# A nanobody against a STAS-like domain

We start with a nanobody that rests its CDR2 loop against a strand and the neighbouring helices of its target, a STAS-like domain-containing protein from Bacillaceae. All the structures and binding effects here are computed rather than measured.

The target: MGRLVKLHIKDYVDQVYSNDDGVVIYQRLKNELENSNKVSVSFQDIKALNSSFINSAFVELLNDYDFQFIKENLSFVDSTKAINNTIKSRFSFEIDERKQYV

The starting nanobody: QLQLVETGGGLVKPGGSLRLSCVVSGFPVGSYGMAWVRQAPGKELEWVSSISAFLVFLYYEDSVKGRFTISTDNAKNTLYLQMSSLKPEDTAVYYCARGGGDEVRSVEQVAHWGQGTQVTVSS

Predicted structure:
């Protein structure tokens, strides 16, 4: 049984715009998930980001885990409605894309 | 049968803590957006916090951020609201609520209501 880890994005990156920014977060998330921890991702002090960051940081986890695992082990807090809608949209799109190859 | 049953309310002093529970039947708690909505004496219904179904997004109204935590336990089919640093203005009837879809971001998006549990914060 793992722990719940709060991951504050701004503790690890100065900006949240590029794929490279996202990879930093992805690697932290993957490390926690591999150690059987659940992660609450905090967007504290972040007002805007783009899909490049979201794709590299979060959607990339679909290469490692199925969606049910991600849903059970990852939560998002302290964000704006716009950020959350973008995350939802990127995951929805990618999940539908993967169904086309089954 | 679809049911939402709240428990855990009571009388607590300012600065205290309570955990509200909502046992859900008729659907898996993680399959729809779930929320807590409260009504203070003489006031309108106020959306407090919600948890989404598709991915787990946690939303809080500004006055409770940092003090309240929404969560679910899928094995027990239960929604929780952990309340801490309680203030007299938190006094209200707290309702468990389910949306029609994967999110409840306002009172208008509630599709099903529990009967409520009273929280009273007083000296």
């Amino acid at each position: 049984m793992g722990r719940l880890v709060k991951l504050h994005i701004k503790d690890y990156v100065d900006q949240v715009y590029s794929n490279d920014d996202g990879v930093v977060i992805y690697q932290r998330l993957k490390n926690e998930l591999e150690n059987s921890n659940k992660v609450s991702v905090s967007f504290q002090d972040i007002k805007a980001l783009n899909s490049s960051f979201i794709n590299s940081a979060f959607v990339e986890l679909l290469n490692d885990y199925d969606f049910q695992f991600i849903k059970e082990n990852l939560s998002f807090v302290d964000s704006t409605k716009a950020i959350n809608n973008t995350i939802k949209s990127r995951f929805s799109f990618e999940i539908d894309e993967r169904k086309q190859y089954v | 049968q679809l049911q939402l049953v709240e428990t855990g309310g009571g009388l607590v002093k300012p600065g205290g803590s309570l955990r509200l529970s909502c046992v859900v039947s008729g659907f898996p708690v993680g399959s729809y957006g779930m929320a807590w909505v409260r009504q203070a004496p003489g006031k309108e219904l106020e959306w407090v916090s919600s948890i989404s179904a598709f991915l787990v997004f946690l939303y809080y109204e500004d006055s409770v951020k940092g003090r309240f935590t929404i969560s679910t336990d899928n094995a027990k089919n239960t929604l929780y609201l952990q309340m801490s640093s309680l203030k007299p203005e938190d006094t209200a009837v707290y309702y468990c609520a389910r949306g029609g879809g994967d999110e409840v971001r306002s009172v208008e998006q509630v599709a099903h209501w529990g009967q409520g549990t009273q929280v009273t914060v007083s000296s």

Numbering runs sequentially along each chain, without an antibody scheme, and mutations are always in the binder.

Binder Val56 and Leu58 make backbone hydrogen bonds with the backbone of target Phe76. Around them, binder Phe54, Leu55 and Phe57 cover a largely hydrophobic surface that includes target Phe67, Phe76, Ile87 and Phe91. The backbones of binder Gly30 and Ala53 hydrogen-bond to target Lys71, binder Tyr59 hydrogen-bonds to target Asn84, and binder Asp102 forms a salt bridge with target Lys88.

## CDR2 and the target's helices

Our first candidate combines p.Ala53Asn and p.Phe54His. This variant shows far poorer predicted binding than the start. Ala53 touches the target through its backbone, while Phe54 lies against target Phe67, Lys88, Phe91, Ser92 and Ile95. The mutant cannot be placed reliably, so we have no new contacts to inspect. Histidine may be too polar for that surface, but we cannot separate the two mutations.

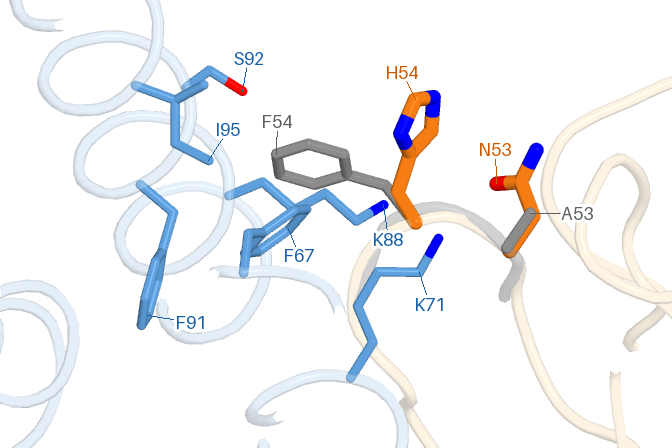
The mutations p.Ala53Asn and p.Phe54His, with old side chains in gray, new ones in orange, and target residues including Phe67, Lys71 and Phe91 in blue. The close-ups each come from a single predicted structure, whose polar contacts are dashed; a bond that most other predictions lack is treated as absent in the text.

Per the model, p.Phe57Ser probably lowers affinity for the target sharply. The original ring sits among target Phe76, Asn84, Ile87 and Lys88, and with serine no dependable arrangement emerges. A small hydroxyl side chain presumably leaves much of that surface uncovered.

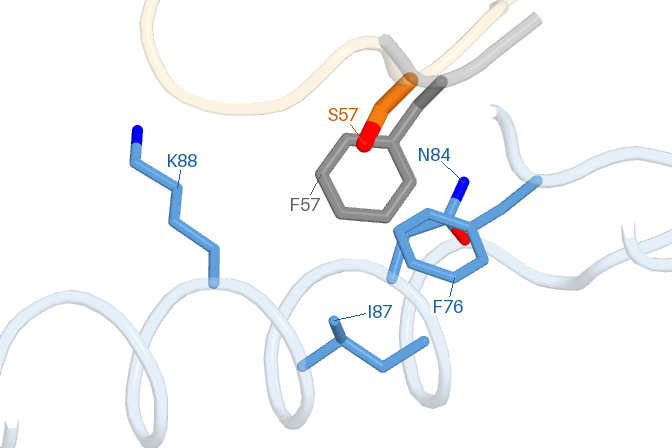
The p.Phe57Ser site with target Phe76, Asn84, Ile87 and Lys88.

With p.Leu55Gln, predicted binding weakens greatly. Leucine nestles against target Phe67, Phe76, Ile87 and Phe91, all hydrophobic, whereas the mutant's placement is uncertain. Glutamine is of similar size, so the likely cost is burying an amide where it lacks hydrogen-bond partners.

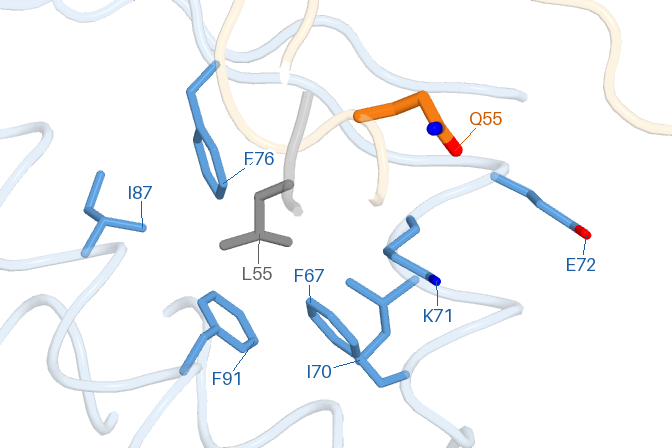
The p.Leu55Gln site among target residues including Phe67, Phe76, Ile87 and Phe91.

Per the model, p.Leu55Phe probably impairs recognition of the target severely. Again, leucine's contacts give way to a complex too uncertain to read. Phenylalanine is hydrophobic too, which suggests that shape also matters: a rigid ring may not fit among the target's own rings.

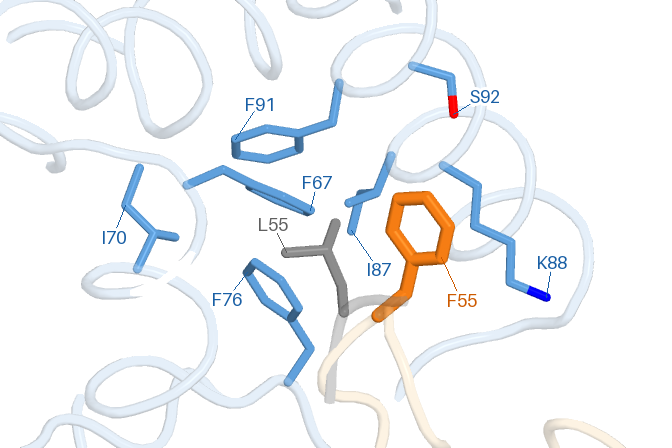
A view of p.Leu55Phe, including target Phe67, Phe76 and Phe91.

## CDR1, CDR2 and the target's strand edge

Still working from the start, we pair p.Phe54Met with p.Val56Glu. The variant shows essentially unchanged binding in the model and is set aside. Methionine keeps the phenylalanine's partners except target Ile95. Glutamate, like valine, touches target Ser75 and keeps the backbone bond to Phe76. Both seem tolerated, although opposing effects could be cancelling.

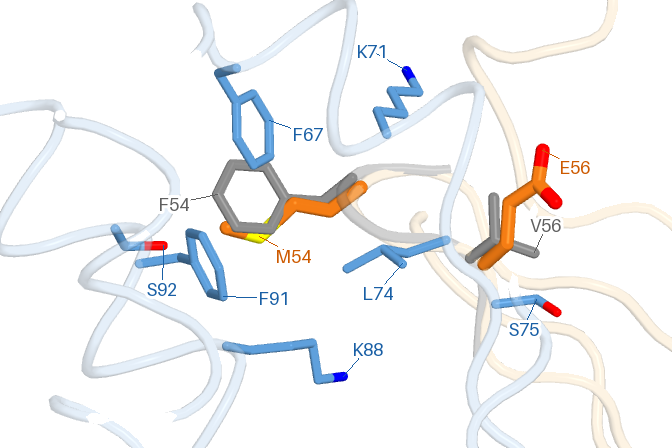
The mutations p.Phe54Met and p.Val56Glu, with target residues including Phe67, Ser75 and Phe91.

Per the model, p.Pro28Thr together with p.Ala53Ser probably boosts affinity for the target. This becomes the best design so far, and both mutations carry forward. The contacts do not explain the gain: position 28, in CDR1, has no lasting target contact before or after, and Ser53 makes the same backbone hydrogen bond to target Lys71 as alanine. Neither mutation can take the credit alone.

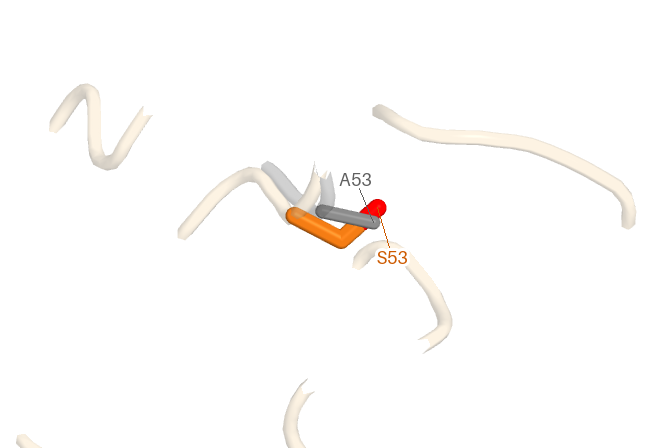
The p.Ala53Ser site, with no target residue near enough to be drawn.

With p.Val56Thr, predicted binding holds steady, so valine stays. Threonine keeps the contact with target Ser75 and the backbone bond to Phe76, and adds a hydrogen bond to the backbone of target Lys71. That bond may only repay the cost of taking a hydroxyl out of water.

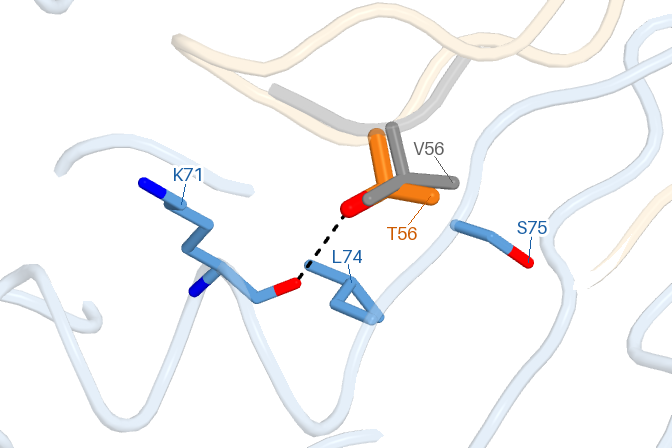
The p.Val56Thr site beside target Lys71, Leu74 and Ser75.

Per the model, p.Leu55Tyr probably impairs recognition of the target badly. In the best design so far, leucine contacts target Phe67, Phe76 and Phe91; with tyrosine, the nanobody has no trustworthy placement. Tyrosine brings both bulk and a polar group, the two liabilities we already suspect here.

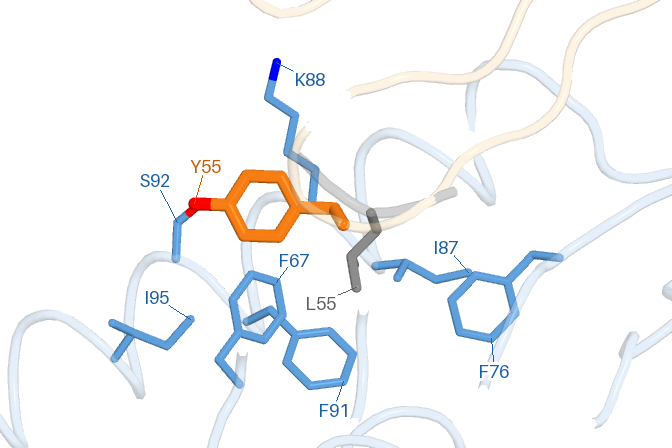
A view of p.Leu55Tyr, including target Phe67, Phe76 and Phe91.

The p.Val56His variant shows better predicted binding and becomes the best design so far. Histidine preserves valine's contacts with target Ser75 and Phe76, and it both rests against target Lys71 and hydrogen-bonds to that residue's backbone. Elsewhere, binder Leu58 reaches target Ser75 and binder Asn74 hydrogen-bonds to target Glu72, while binder Phe54 loses target Ile95. Since threonine also bonds to Lys71 without a gain, the advantage plausibly lies in combining that bond with ring packing, or in the neighbouring adjustments.

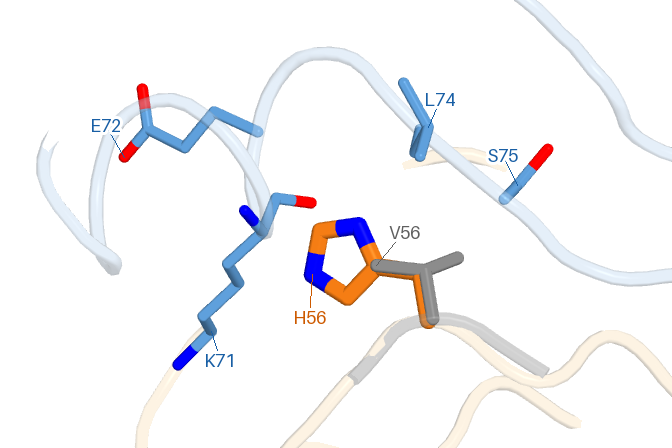
The p.Val56His site with target Lys71, Glu72, Leu74 and Ser75.

Per the model, combining p.Gly30Leu and p.Leu55Phe probably lowers affinity by a wide margin. Beforehand, the Gly30 backbone bonds to target Lys71 and Leu55 meets target Phe67, Phe76 and Phe91; afterwards, the structure is too doubtful to interpret. Phenylalanine at 55 is damaging by itself in the starting design and could account for this, so we learn little about leucine at 30.

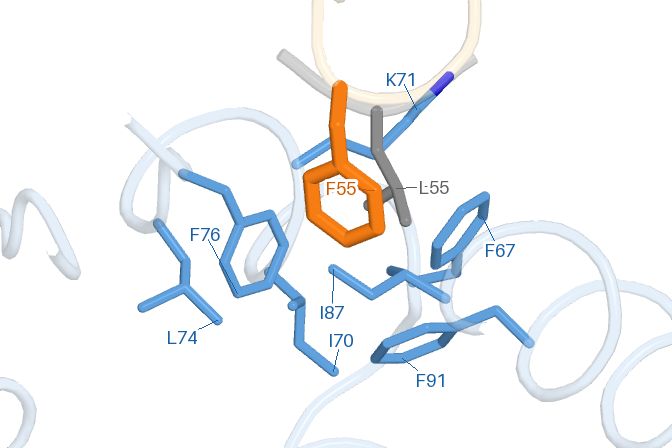
The p.Leu55Phe mutation of this pair, with target residues including Phe67, Phe76 and Phe91.

With p.Gly30Ser, modelled binding stays about level, and we keep glycine. The hydrogen bond to target Lys71 survives, as it can when the backbone supplies it. Binder Asn74 trades its hydrogen bond to target Glu72 for simple packing, which suggests that this bond is not essential.

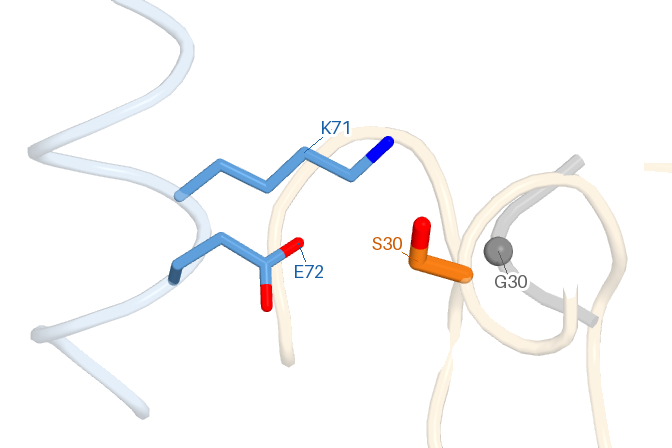
The p.Gly30Ser site near target Lys71 and Glu72.

The next candidate restores two starting residues through p.Ser53Ala and p.His56Val. Per the model, this probably impairs recognition of the target. Ala53 now only grazes target Lys71, where Ser53 makes a backbone hydrogen bond. Valine keeps target Ser75 and Phe76 but gives up histidine's hold on Lys71. Binder Asn74 also loses its bond to target Glu72, though binder Leu55 regains target Ile87. A looser grip on Lys71 is a reasonable explanation, but we cannot apportion the loss between the mutations.

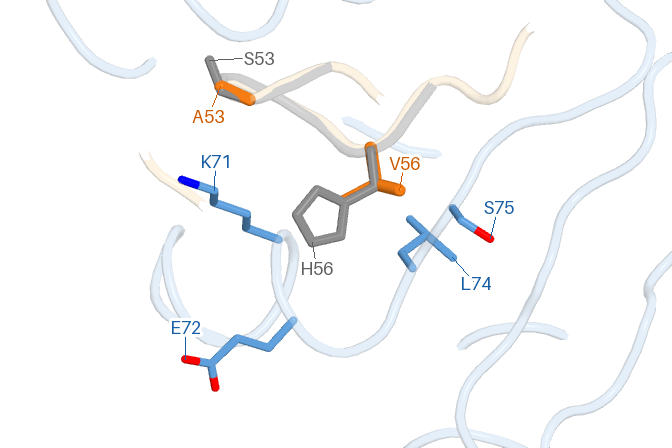
The mutations p.Ser53Ala and p.His56Val, with target Lys71, Glu72, Leu74 and Ser75.

The p.His56Ile variant shows poorer computed binding. Isoleucine retains the contacts with target Ser75 and Phe76, but neither touches nor bonds to Lys71. The hydrogen bonds from binder Gly30 to target Lys71 and from binder Asn74 to target Glu72 disappear, as does binder Leu58's contact with target Ser75. A branched hydrocarbon apparently maintains the strand pairing without replacing the rest of histidine's role.

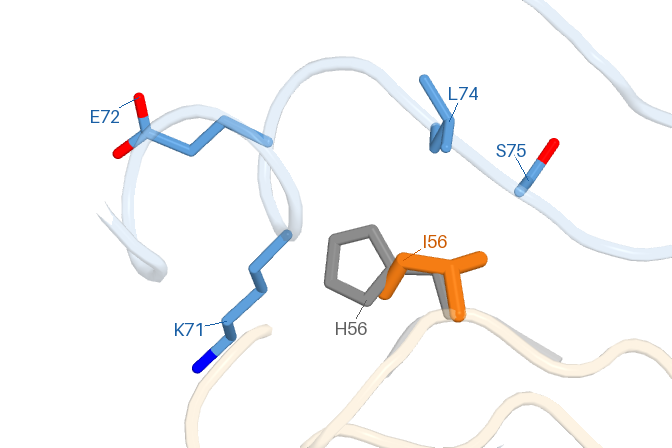
A view of p.His56Ile with target Lys71, Glu72, Leu74 and Ser75.

Per the model, p.His56Phe probably lowers affinity steeply, so histidine stays. The new ring still lies against target Lys71 and Ser75, the backbone bond to Phe76 persists, and binder Leu55 gains contact with Lys71. Missing are the hydrogen bond to the Lys71 backbone and the one from binder Asn74 to target Glu72. This points to a role for histidine's polar nitrogens, though the contacts do not explain why the drop exceeds isoleucine's.

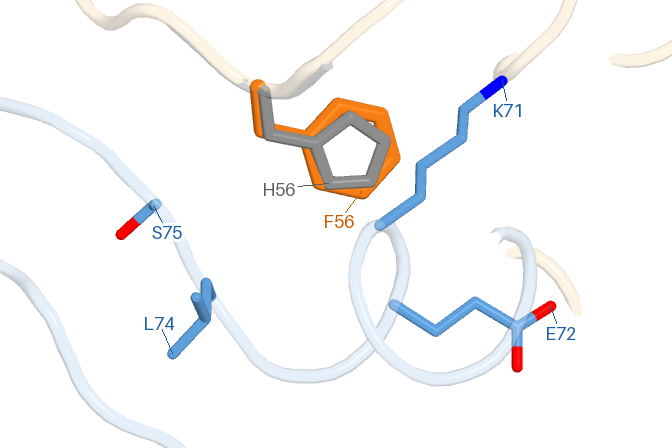
The p.His56Phe site beside target Lys71, Glu72, Leu74 and Ser75.

## The CDR3 loop

With p.Arg105Tyr, predicted binding improves, and we carry the mutation forward. Arginine has no consistent partner on the target, whereas tyrosine leans on target Lys81, in a helix. Binder Leu55 also picks up target Lys71. An aromatic ring can lie along a lysine's hydrocarbon stem, and removing a positive charge near that lysine may help too.

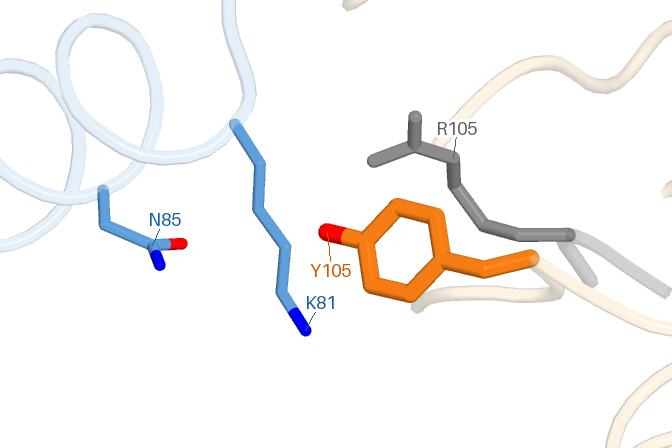
The p.Arg105Tyr site with target Lys81 and Asn85.

Per the model, p.Val110Ile probably leaves recognition of the target intact, and it is not adopted. Neither side chain makes sustained contact with the target, so the extra carbon presumably has nothing to act on.

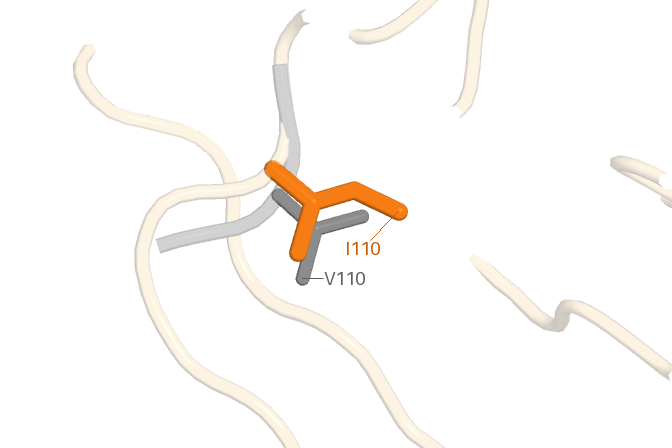
The p.Val110Ile site, with no target residue close enough to appear.

## The whole interface

The best design overall carries p.Pro28Thr, p.Ala53Ser, p.Val56His and p.Arg105Tyr. It is predicted to bind far better than the start, and its interface is modelled with confidence.

Its sequence: QLQLVETGGGLVKPGGSLRLSCVVSGFTVGSYGMAWVRQAPGKELEWVSSISSFLHFLYYEDSVKGRFTISTDNAKNTLYLQMSSLKPEDTAVYYCARGGGDEVYSVEQVAHWGQGTQVTVSS

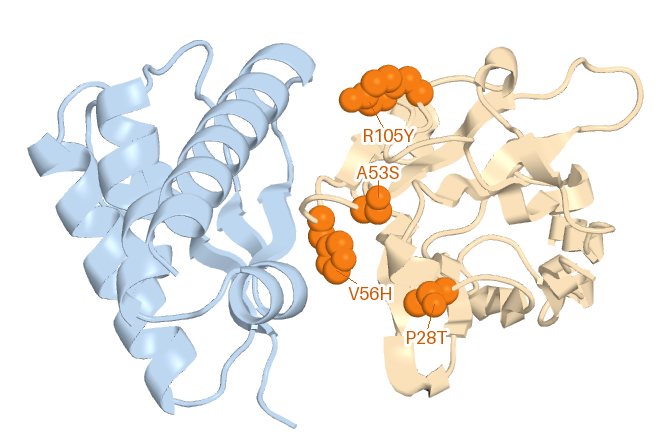
The final complex, with the target in pale blue, the binder in pale orange, and side chains that differ from the start as orange spheres.

So what does this target want? The predictions favor a CDR2 that pairs its backbone with target Phe76 and presents well-fitted hydrophobic side chains around it: leucine at binder position 55, and phenylalanine at 54 and 57, with methionine a possible alternative at 54. At binder position 56 they favor histidine, which both packs against target Lys71 and bonds to its backbone. Further out, they favor binder Tyr105 against target Lys81, and binder Thr28 with Ser53, a pair whose benefit remains unexplained. The polar contacts of binder Tyr59 and Asp102 persist, but their importance is untested.

The predictions argue against a polar or aromatic replacement for binder Leu55, a small polar residue in place of Phe57, and a purely hydrophobic side chain in place of His56.